Q: The target is glycine cleavage system H protein.

Target sequence: MSQIYFTQDHEWLSVEGQVVTVGITNYAQEQLGDLVFVDLPQSGTKLSKGDAAAVVESVKAASDVYAPLDGEVVEINEALANSPELVNQKAEKEGWLWKMTVQDETQLEGLLDEAAYKTLIG

Starting minibinder: RTRKERADASVRLRQGFIAEIERGEGLEEPETPESMLAKIQALIDNGEEPNGVTREELEELLAHFKNNPQRLQFFVKTINEYKAKKRASQ

The two are predicted to dock like this:
């Protein structure tokens, strides 16, 4: 059963076993506008929490997407190479960015649940 | 150059082309990958720095677009969508 977490930088995490799927929230994509490019990490990249792991680019702005946990990238969403609009249209579903391992499950304790995230974005 | 720094330069360049579109320039001719590369090369050759994009950044973007045709296609697609919107609003 998957568990959903959020960060203060508007990333969402879907945790299932030792693997986390990472994306940006619907709130984040609304703030950015229509995406035209997504620059993803490579599979095999080792991330430390807080690393600038990816970039999402809209017509008007670019933003870093930060690694929410320590771990290693095991999969990227290849669909985004041809369809960056999936991040706008289905940010919290098909618009995921990468999957990574969870090196230290205690890092999840510092993340926001849905209620806390909804309070953050007001 | 970080991913974000390259993306920031691309955003500034695109906004420079959008300013031309807002002035009504080039609306009748959609861009192609080839015409966009030629426009960027012309900016370099003429010493222009559109929307604060430096010559060095233009050279790096040109090289990047030549090596990444899908990225170039999305850049062109976005410009053409703005031209279409401007035509529809007139």
């Amino acid at each position: 059963m998957s568990q959903i977490y959020f960060t203060q930088d508007h990333e969402w995490l879907s945790v299932e076993g030792q693997v986390v799927t990472v994306g940006i929230t619907n709130y984040a994509q609304e703030q950015l506008g229509d995406l035209v490019f997504v620059d993803l990490p490579q599979s095999g990249t080792k991330l430390s929490k807080g690393d600038a792991a990816a970039v999402v680019e809209s017509v008007k702005a670019a933003s870093d997407v930060y690694a929410p946990l320590d771990g290693e990238v095991v999969e990227i969403n290849e669909a985004l190479a041809n369809s960056p609009e999936l991040v706008n249209q289905k940010a919290e579903k098909e618009g995921w960015l990468w999957k990574m391992t969870v090196q230290d499950e205690t890092q999840l304790e510092g993340l926001l649940d849905e209620a806390a995230y909804k309070t953050l974005i007001g | 150059r970080t991913r974000k720094e390259r993306a920031d330069a691309s955003v500034r360049l695109r906004q420079g082309f959008i300013a031309e579109i807002e002035r009504g320039e080039g609306l009748e001719e959609p861009e192609t990958p080839e015409s966009m590369l030629a426009k960027i090369q012309a900016l370099i050759d003429n010493g222009e720095e559109p929307n604060g994009v430096t010559r060095e950044e233009l050279e790096e973007l040109l090289a990047h677009f030549k090596n990444n045709p899908q990225r170039l296609q999305f850049f062109v697609k976005t410009i053409n969508e703005y031209k279409a919107k401007k035509r529809a609003s007139q």

All structures and effects on binding here are computed estimates, with no experimental test behind them.

Is the binder with V11L/Q70L predicted to be better, worse or equivalent?

A: Worse, so the starting design remains the current lead. On binder helix 1, V11 rests against target E57, K60 and A61; the longer leucine trades K60 for V59 and A62. On helix 4, L70 settles onto target A81, which Q70 only grazes. Binder R14 and Y82 also lose contacts along target residues 57 to 59, suggesting that the new bulk shifts the fit.

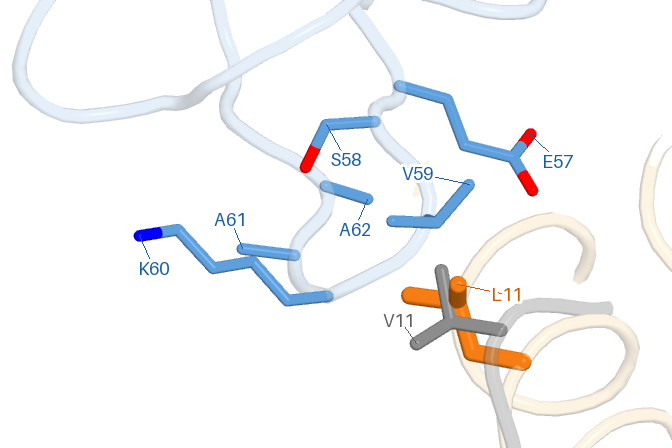
Binder edit V11L is shown with the old side chain gray, the new one orange and target residues E57 through A62 blue. The close-ups each come from a single predicted structure, whose polar contacts are dashed; a bond that most other predictions lack is treated as absent in the text.

Q: Is the K4N/R14W variant expected to bind more tightly than the current lead?

A: No, far less tightly, and it has no reliable placement on the target. In the current lead, binder K4 lies against target S63 and D64, while binder R14 pairs with target E57 and hydrogen-bonds to the backbone of S58 and V59. A shorter asparagine or a bulky tryptophan could each spoil that fit.

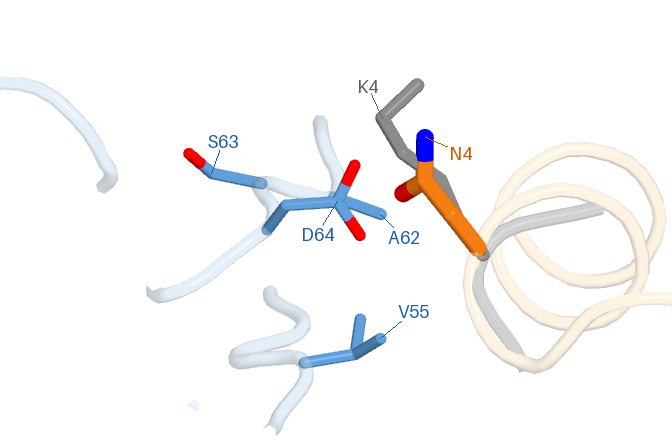
Binder edit K4N appears beside target V55, A62, S63 and D64.

Q: Tell me plainly whether R3P/F74Y helps or harms predicted binding.

A: Neither, really, and the current lead stays. Proline gives up binder R3's salt bridge to target D39 and most of its contact with V55. Binder Y74 keeps the phenylalanine's contact with target P84 but exchanges A81 and N82 for V36. The R3 salt bridge seems dispensable here, unless tyrosine compensates.

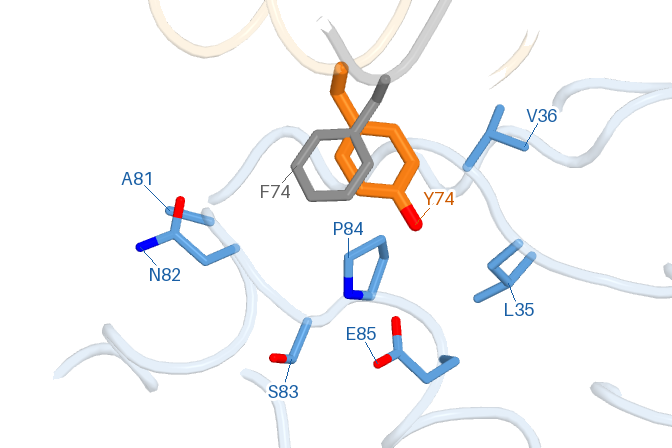
Binder edit F74Y is shown with target V36, A81, N82 and P84.

Q: Would R3H/D8S likely compromise the binder's hold?

A: Yes, the predicted hold is far weaker, with no dependable bound arrangement. Histidine is shorter than binder R3 and mostly neutral, a poor partner for target D39, while binder D8 only brushes target A62 before the edit. Since proline is tolerated at position 3 in the previous step, losing arginine is an incomplete explanation.

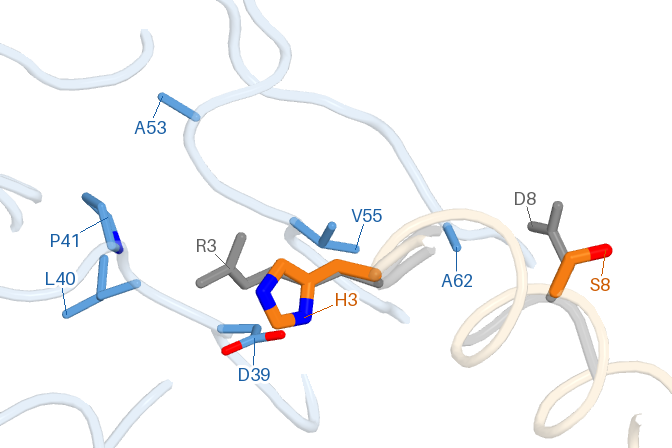
Binder edits R3H/D8S appear near target D39, V55 and A62.

Q: How does K4N/Q70W compare: better, worse or equivalent?

A: It is predicted to be a far worse binder, and its position is uncertain. Asparagine shortens the binder side chain lying along target S63 and D64, and tryptophan adds a large ring where binder Q70 skims target A81 and N82. K4N is now common to two large setbacks, though it never appears alone.

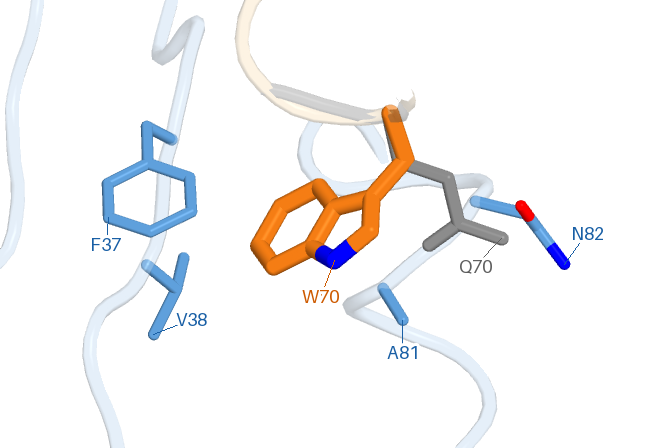
Binder edit Q70W, overlaid on the current lead's pose, is shown with target F37, V38, A81 and N82.

Q: Does V11L/Q15L give tighter modeled binding than the current lead?

A: No, much looser, with no trustworthy docking. Binder Q15 hydrogen-bonds to the backbone of target V59, which a leucine side chain cannot do. Binder V11 also grows beside target E57, K60 and A61. Losing a polar contact while crowding the same loop may be too much.

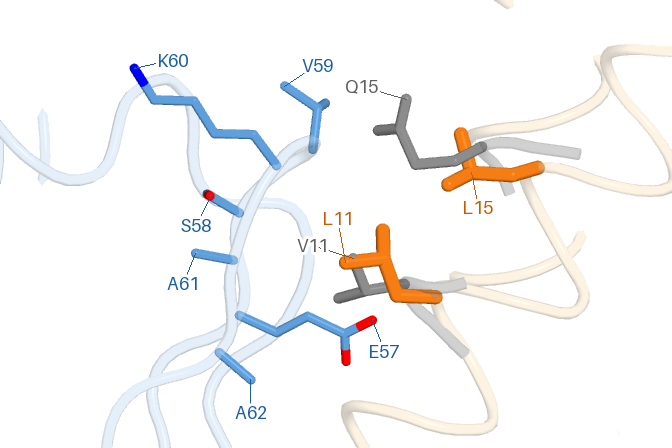
Binder edits V11L/Q15L face target E57 through A62.

Q: Does R71F/F74V help or harm?

A: It harms predicted binding. Binder R71 both lies against target F37 and forms a salt bridge with E57; phenylalanine preserves only the packing. The small V74 meets target V36 instead of A81, N82 and P84. Either the missing charge or the reduced reach could account for the decline.

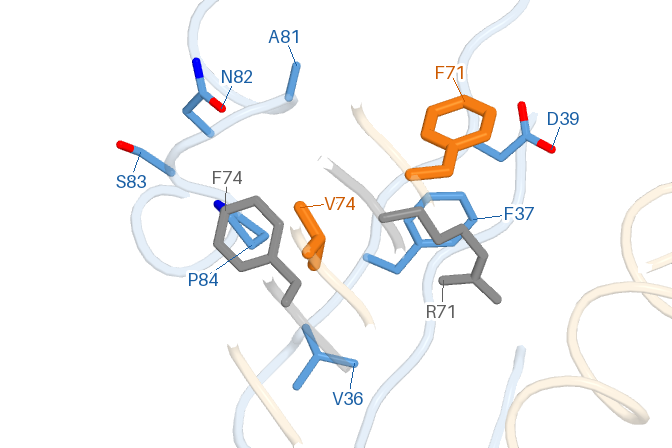
Binder edits R71F/F74V are shown with target V36, F37, A81, N82 and P84.

Q: Is R14P/Y82F likely to weaken the hold?

A: Yes, the expected loss is large, and no clear binding position emerges. Proline removes the side chain through which binder R14 engages target E57, S58 and V59, and probably distorts helix 1, since it cannot donate a backbone hydrogen bond. Y82F is chemically milder, removing a hydroxyl from the ring against target V59, but its share is unknown.

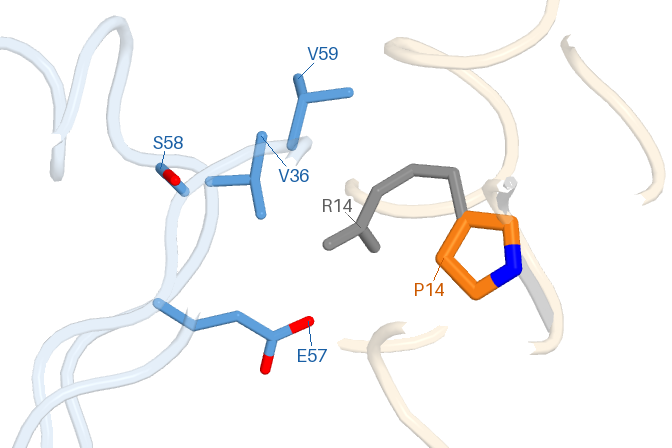
Binder edit R14P, superimposed on the current lead's pose, appears with target V36, E57, S58 and V59.

Q: Evaluate R14M/E48A: better binder, worse binder or equivalent?

A: Better, by prediction, and it becomes the current lead. Binder M14 gives up arginine's salt bridge and hydrogen bonds but stays against target V59, where binder I18 now joins it. Binder R3 gains hydrogen bonds to the backbone of target L40 and A53. A flexible, nonpolar side chain plausibly suits the target valine. Binder position 48 lies in a loop with no lasting target contact either way, though an indirect contribution remains possible.

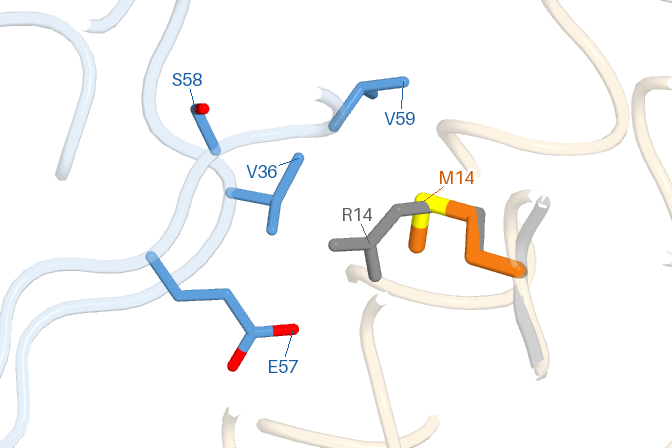
Binder edit R14M is shown beside target V36, E57, S58 and V59.

Q: Should the R71N/F74V variant bind more tightly than this current lead?

A: No, it is predicted to bind less tightly. Binder N71 still touches target F37 but loses the salt bridge to E57. Binder V74 keeps target N82 and P84 and swaps A81 for V36, while binder M14 leaves target V59. This again hints that R71's charge matters, but both of its replacements so far come with F74V.

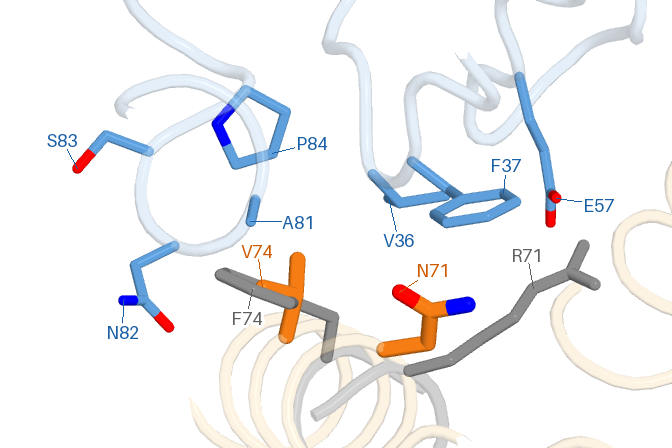
Binder edits R71N/F74V appear with target V36, F37, E57, N82 and P84.

Q: Plainly, does F74L/Y82E help or harm?

A: It helps predicted binding, and both edits enter the current lead. Binder L74 retains only P84 from the target's A81, N82 and P84 patch, and binder E82 scarcely reaches target V59, where tyrosine rested. Meanwhile binder K4 gains contact with target A62, and binder R6 forms a salt bridge with target D39. Trimming the helix 4 rings may let helix 1 sit better, although neither edit can take the credit alone.

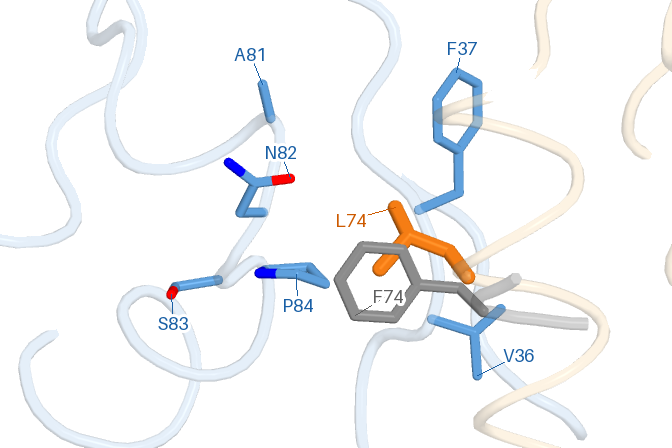
Binder edit F74L is shown near target V36, F37 and A81 through P84.

Q: Would R3L/K4R/A7K/Q70I likely loosen the binder's grip?

A: Yes, severely in the predictions, which give no convincing complex. Leucine cannot reproduce binder R3's polar contacts with target D39, L40 and A53. K4R enlarges the side chain against target A62 through D64, and A7K may crowd target V55, E57 and A62, which alanine just grazes. Q70I removes a polar group near target N82. These effects cannot be separated.

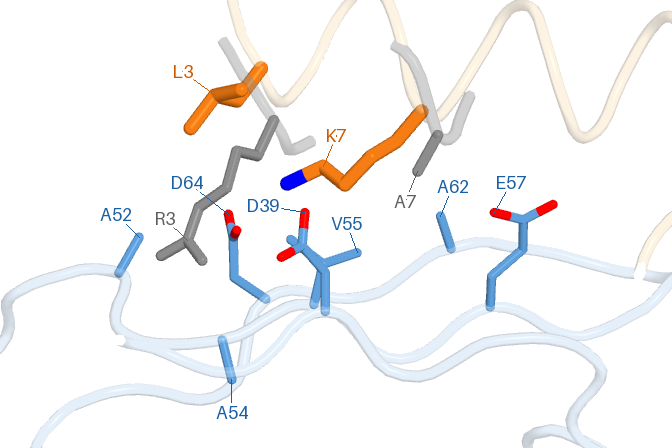
Binder edits R3L/A7K, placed on the current lead's pose, appear with target D39, V55, E57, A62 and D64.

Q: Is D8K/S10V better, worse or equivalent?

A: Worse in modeled binding. Valine lacks the hydroxyl with which binder S10 hydrogen-bonds to target E57, while position 8 stays at the fringe of target A62. Binder K4 gains a salt bridge to target D64 but leaves A62 and S63. The lost serine bond is a plausible cause, though the charge reversal may contribute.

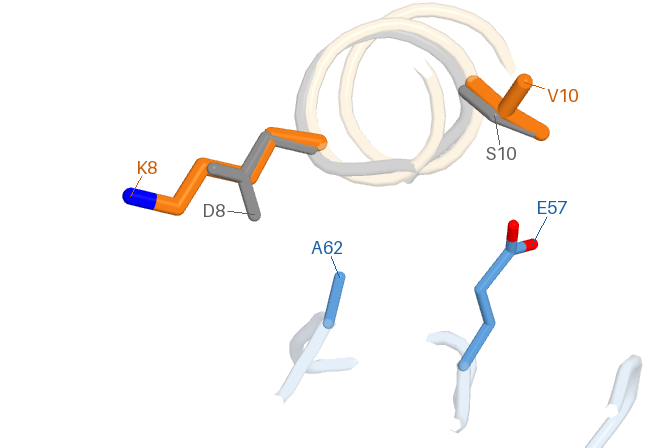
Binder edits D8K/S10V are shown with target E57 and A62.

Q: Does R3K/D8K/V11A/R71W bind more tightly than the current lead?

A: No, predicted binding is far weaker, and the binder's placement is unresolved. Lysine offers fewer hydrogen-bonding options than binder R3 near target D39, and D8K reverses a peripheral charge. Alanine shrinks binder V11 against target E57 and A61, and tryptophan cannot replace binder R71's salt bridge. Disturbing target E57's partners on both helices may be especially costly.

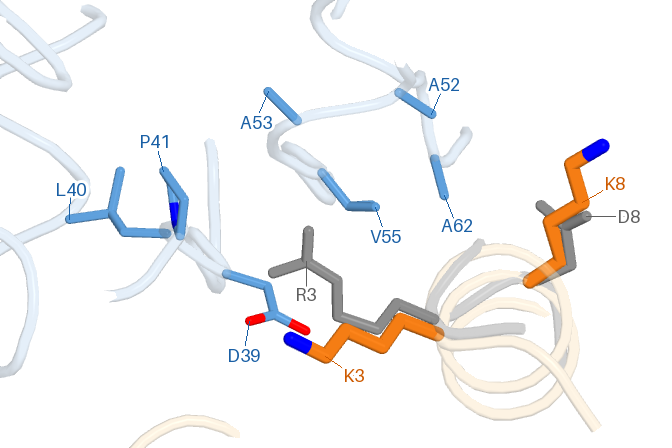
Binder edits R3K/D8K, overlaid on the current lead's pose, sit near target D39, L40, A53, V55 and A62.

Q: Is K4V/V11K/Q15W/Q70T a help or a harm?

A: A large predicted harm, leaving no credible bound position. Valine shortens binder K4's reach along target A62 through D64. V11K puts a long, charged side chain into a packing site near target K60, and Q15W replaces the amide bonded to target V59 with a bulky ring. Q70T alters only a marginal contact, so the helix 1 edits seem likelier causes.

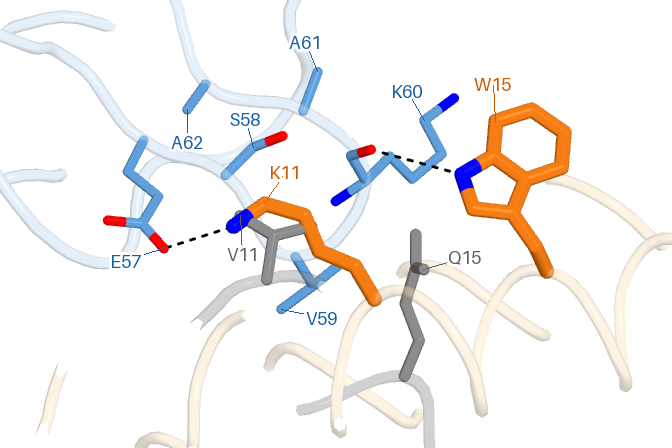
Binder edits V11K/Q15W are shown along target E57 through A62.

Q: Would Q70D/T78I be expected to compromise the hold?

A: Yes, the predicted hold weakens. Binder D70, like glutamine, only skims target A81 and N82, and binder I78, like threonine, rests on target V36. The contacts do not explain this result.

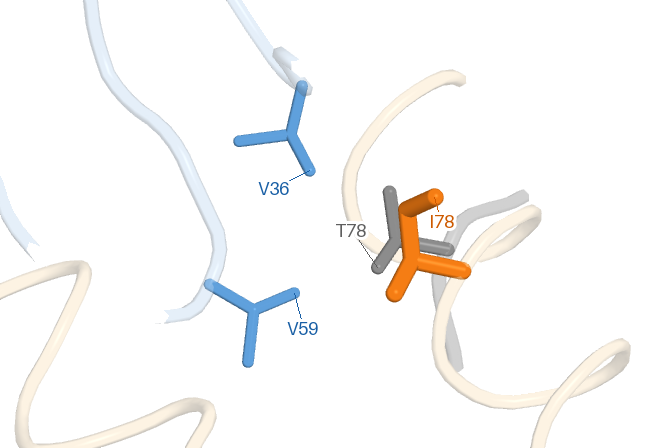
Binder edit T78I appears with target V36 and V59.

Q: Evaluate G16S/E31D/E49L/L74M: better, worse or equivalent?

A: Better in predicted binding, so it becomes the current lead. Binder M74 keeps leucine's contact with target P84 and also reaches N82. Binder M14 gains target V36, and binder Q15 adds a hydrogen bond to the backbone of target K60. Binder positions 16, 31 and 49 have no persistent target contact before or after. Methionine's flexible reach may help, and replacing glycine may steady helix 1, but this step isolates neither.

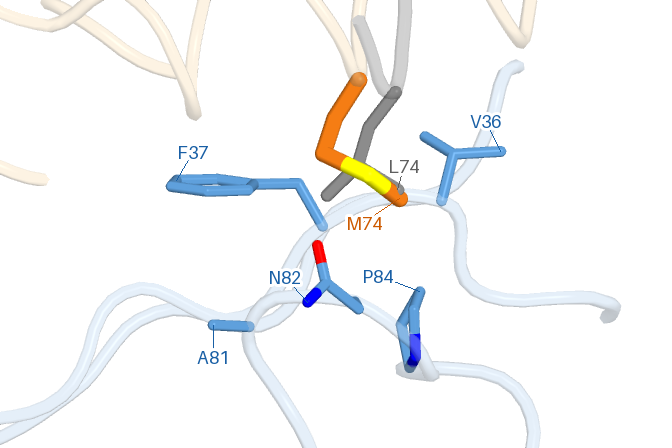
Binder edit L74M is shown with target V36, F37, A81, N82 and P84.

Q: Which design comes out best overall?

A: This current lead, predicted to bind far better than the starting design, with a confidently modeled interface. It carries R14M/G16S/E31D/E48A/E49L/F74M/Y82E.

Final sequence: RTRKERADASVRLMQSFIAEIERGEGLEEPDTPESMLAKIQALIDNGALPNGVTREELEELLAHFKNNPQRLQMFVKTINEEKAKKRASQ

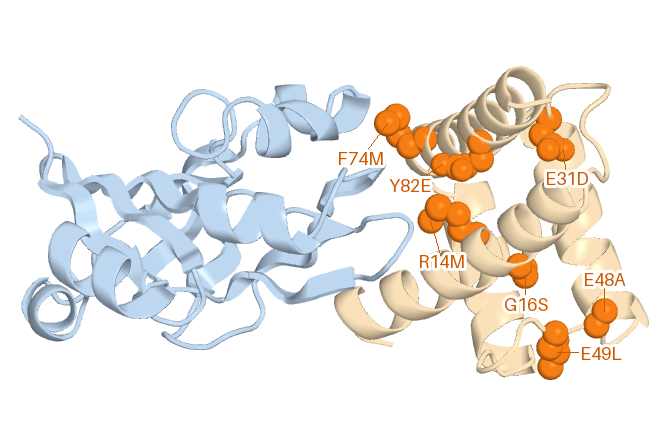
The whole final complex shows the target in pale blue and the binder in pale orange, with side chains changed from the start as orange spheres.

Q: What does this target want from a binder?

A: The predictions favor polar partners for its acidic residues. Binder R3 and R6 pair with target D39, although R3 appears replaceable in one context. Target E57 takes a hydrogen bond from binder S10 and a salt bridge from binder R71, which also covers target F37.

Around the target's V59 loop, they favor a compact valine at binder position 11, nonpolar M14 and I18, and Q15's amide for the backbone of target V59 and K60. Binder K4 supplies a long side chain along target A62 through D64. On helix 4, flexible M74 meets target N82 and P84, binder Q70 hydrogen-bonds to target N82 in the final model, and binder T78 rests on target V36. Aromatic rings appear unnecessary at binder positions 74 and 82.

The predictions disfavor designs that replace binder K4, S10, Q15, Q70 or R71, resize V11, or put proline or tryptophan at position 14. Designs that replace D8 also fare worse, despite its slight contact. Because every step combines edits, each of these single-position preferences remains an inference.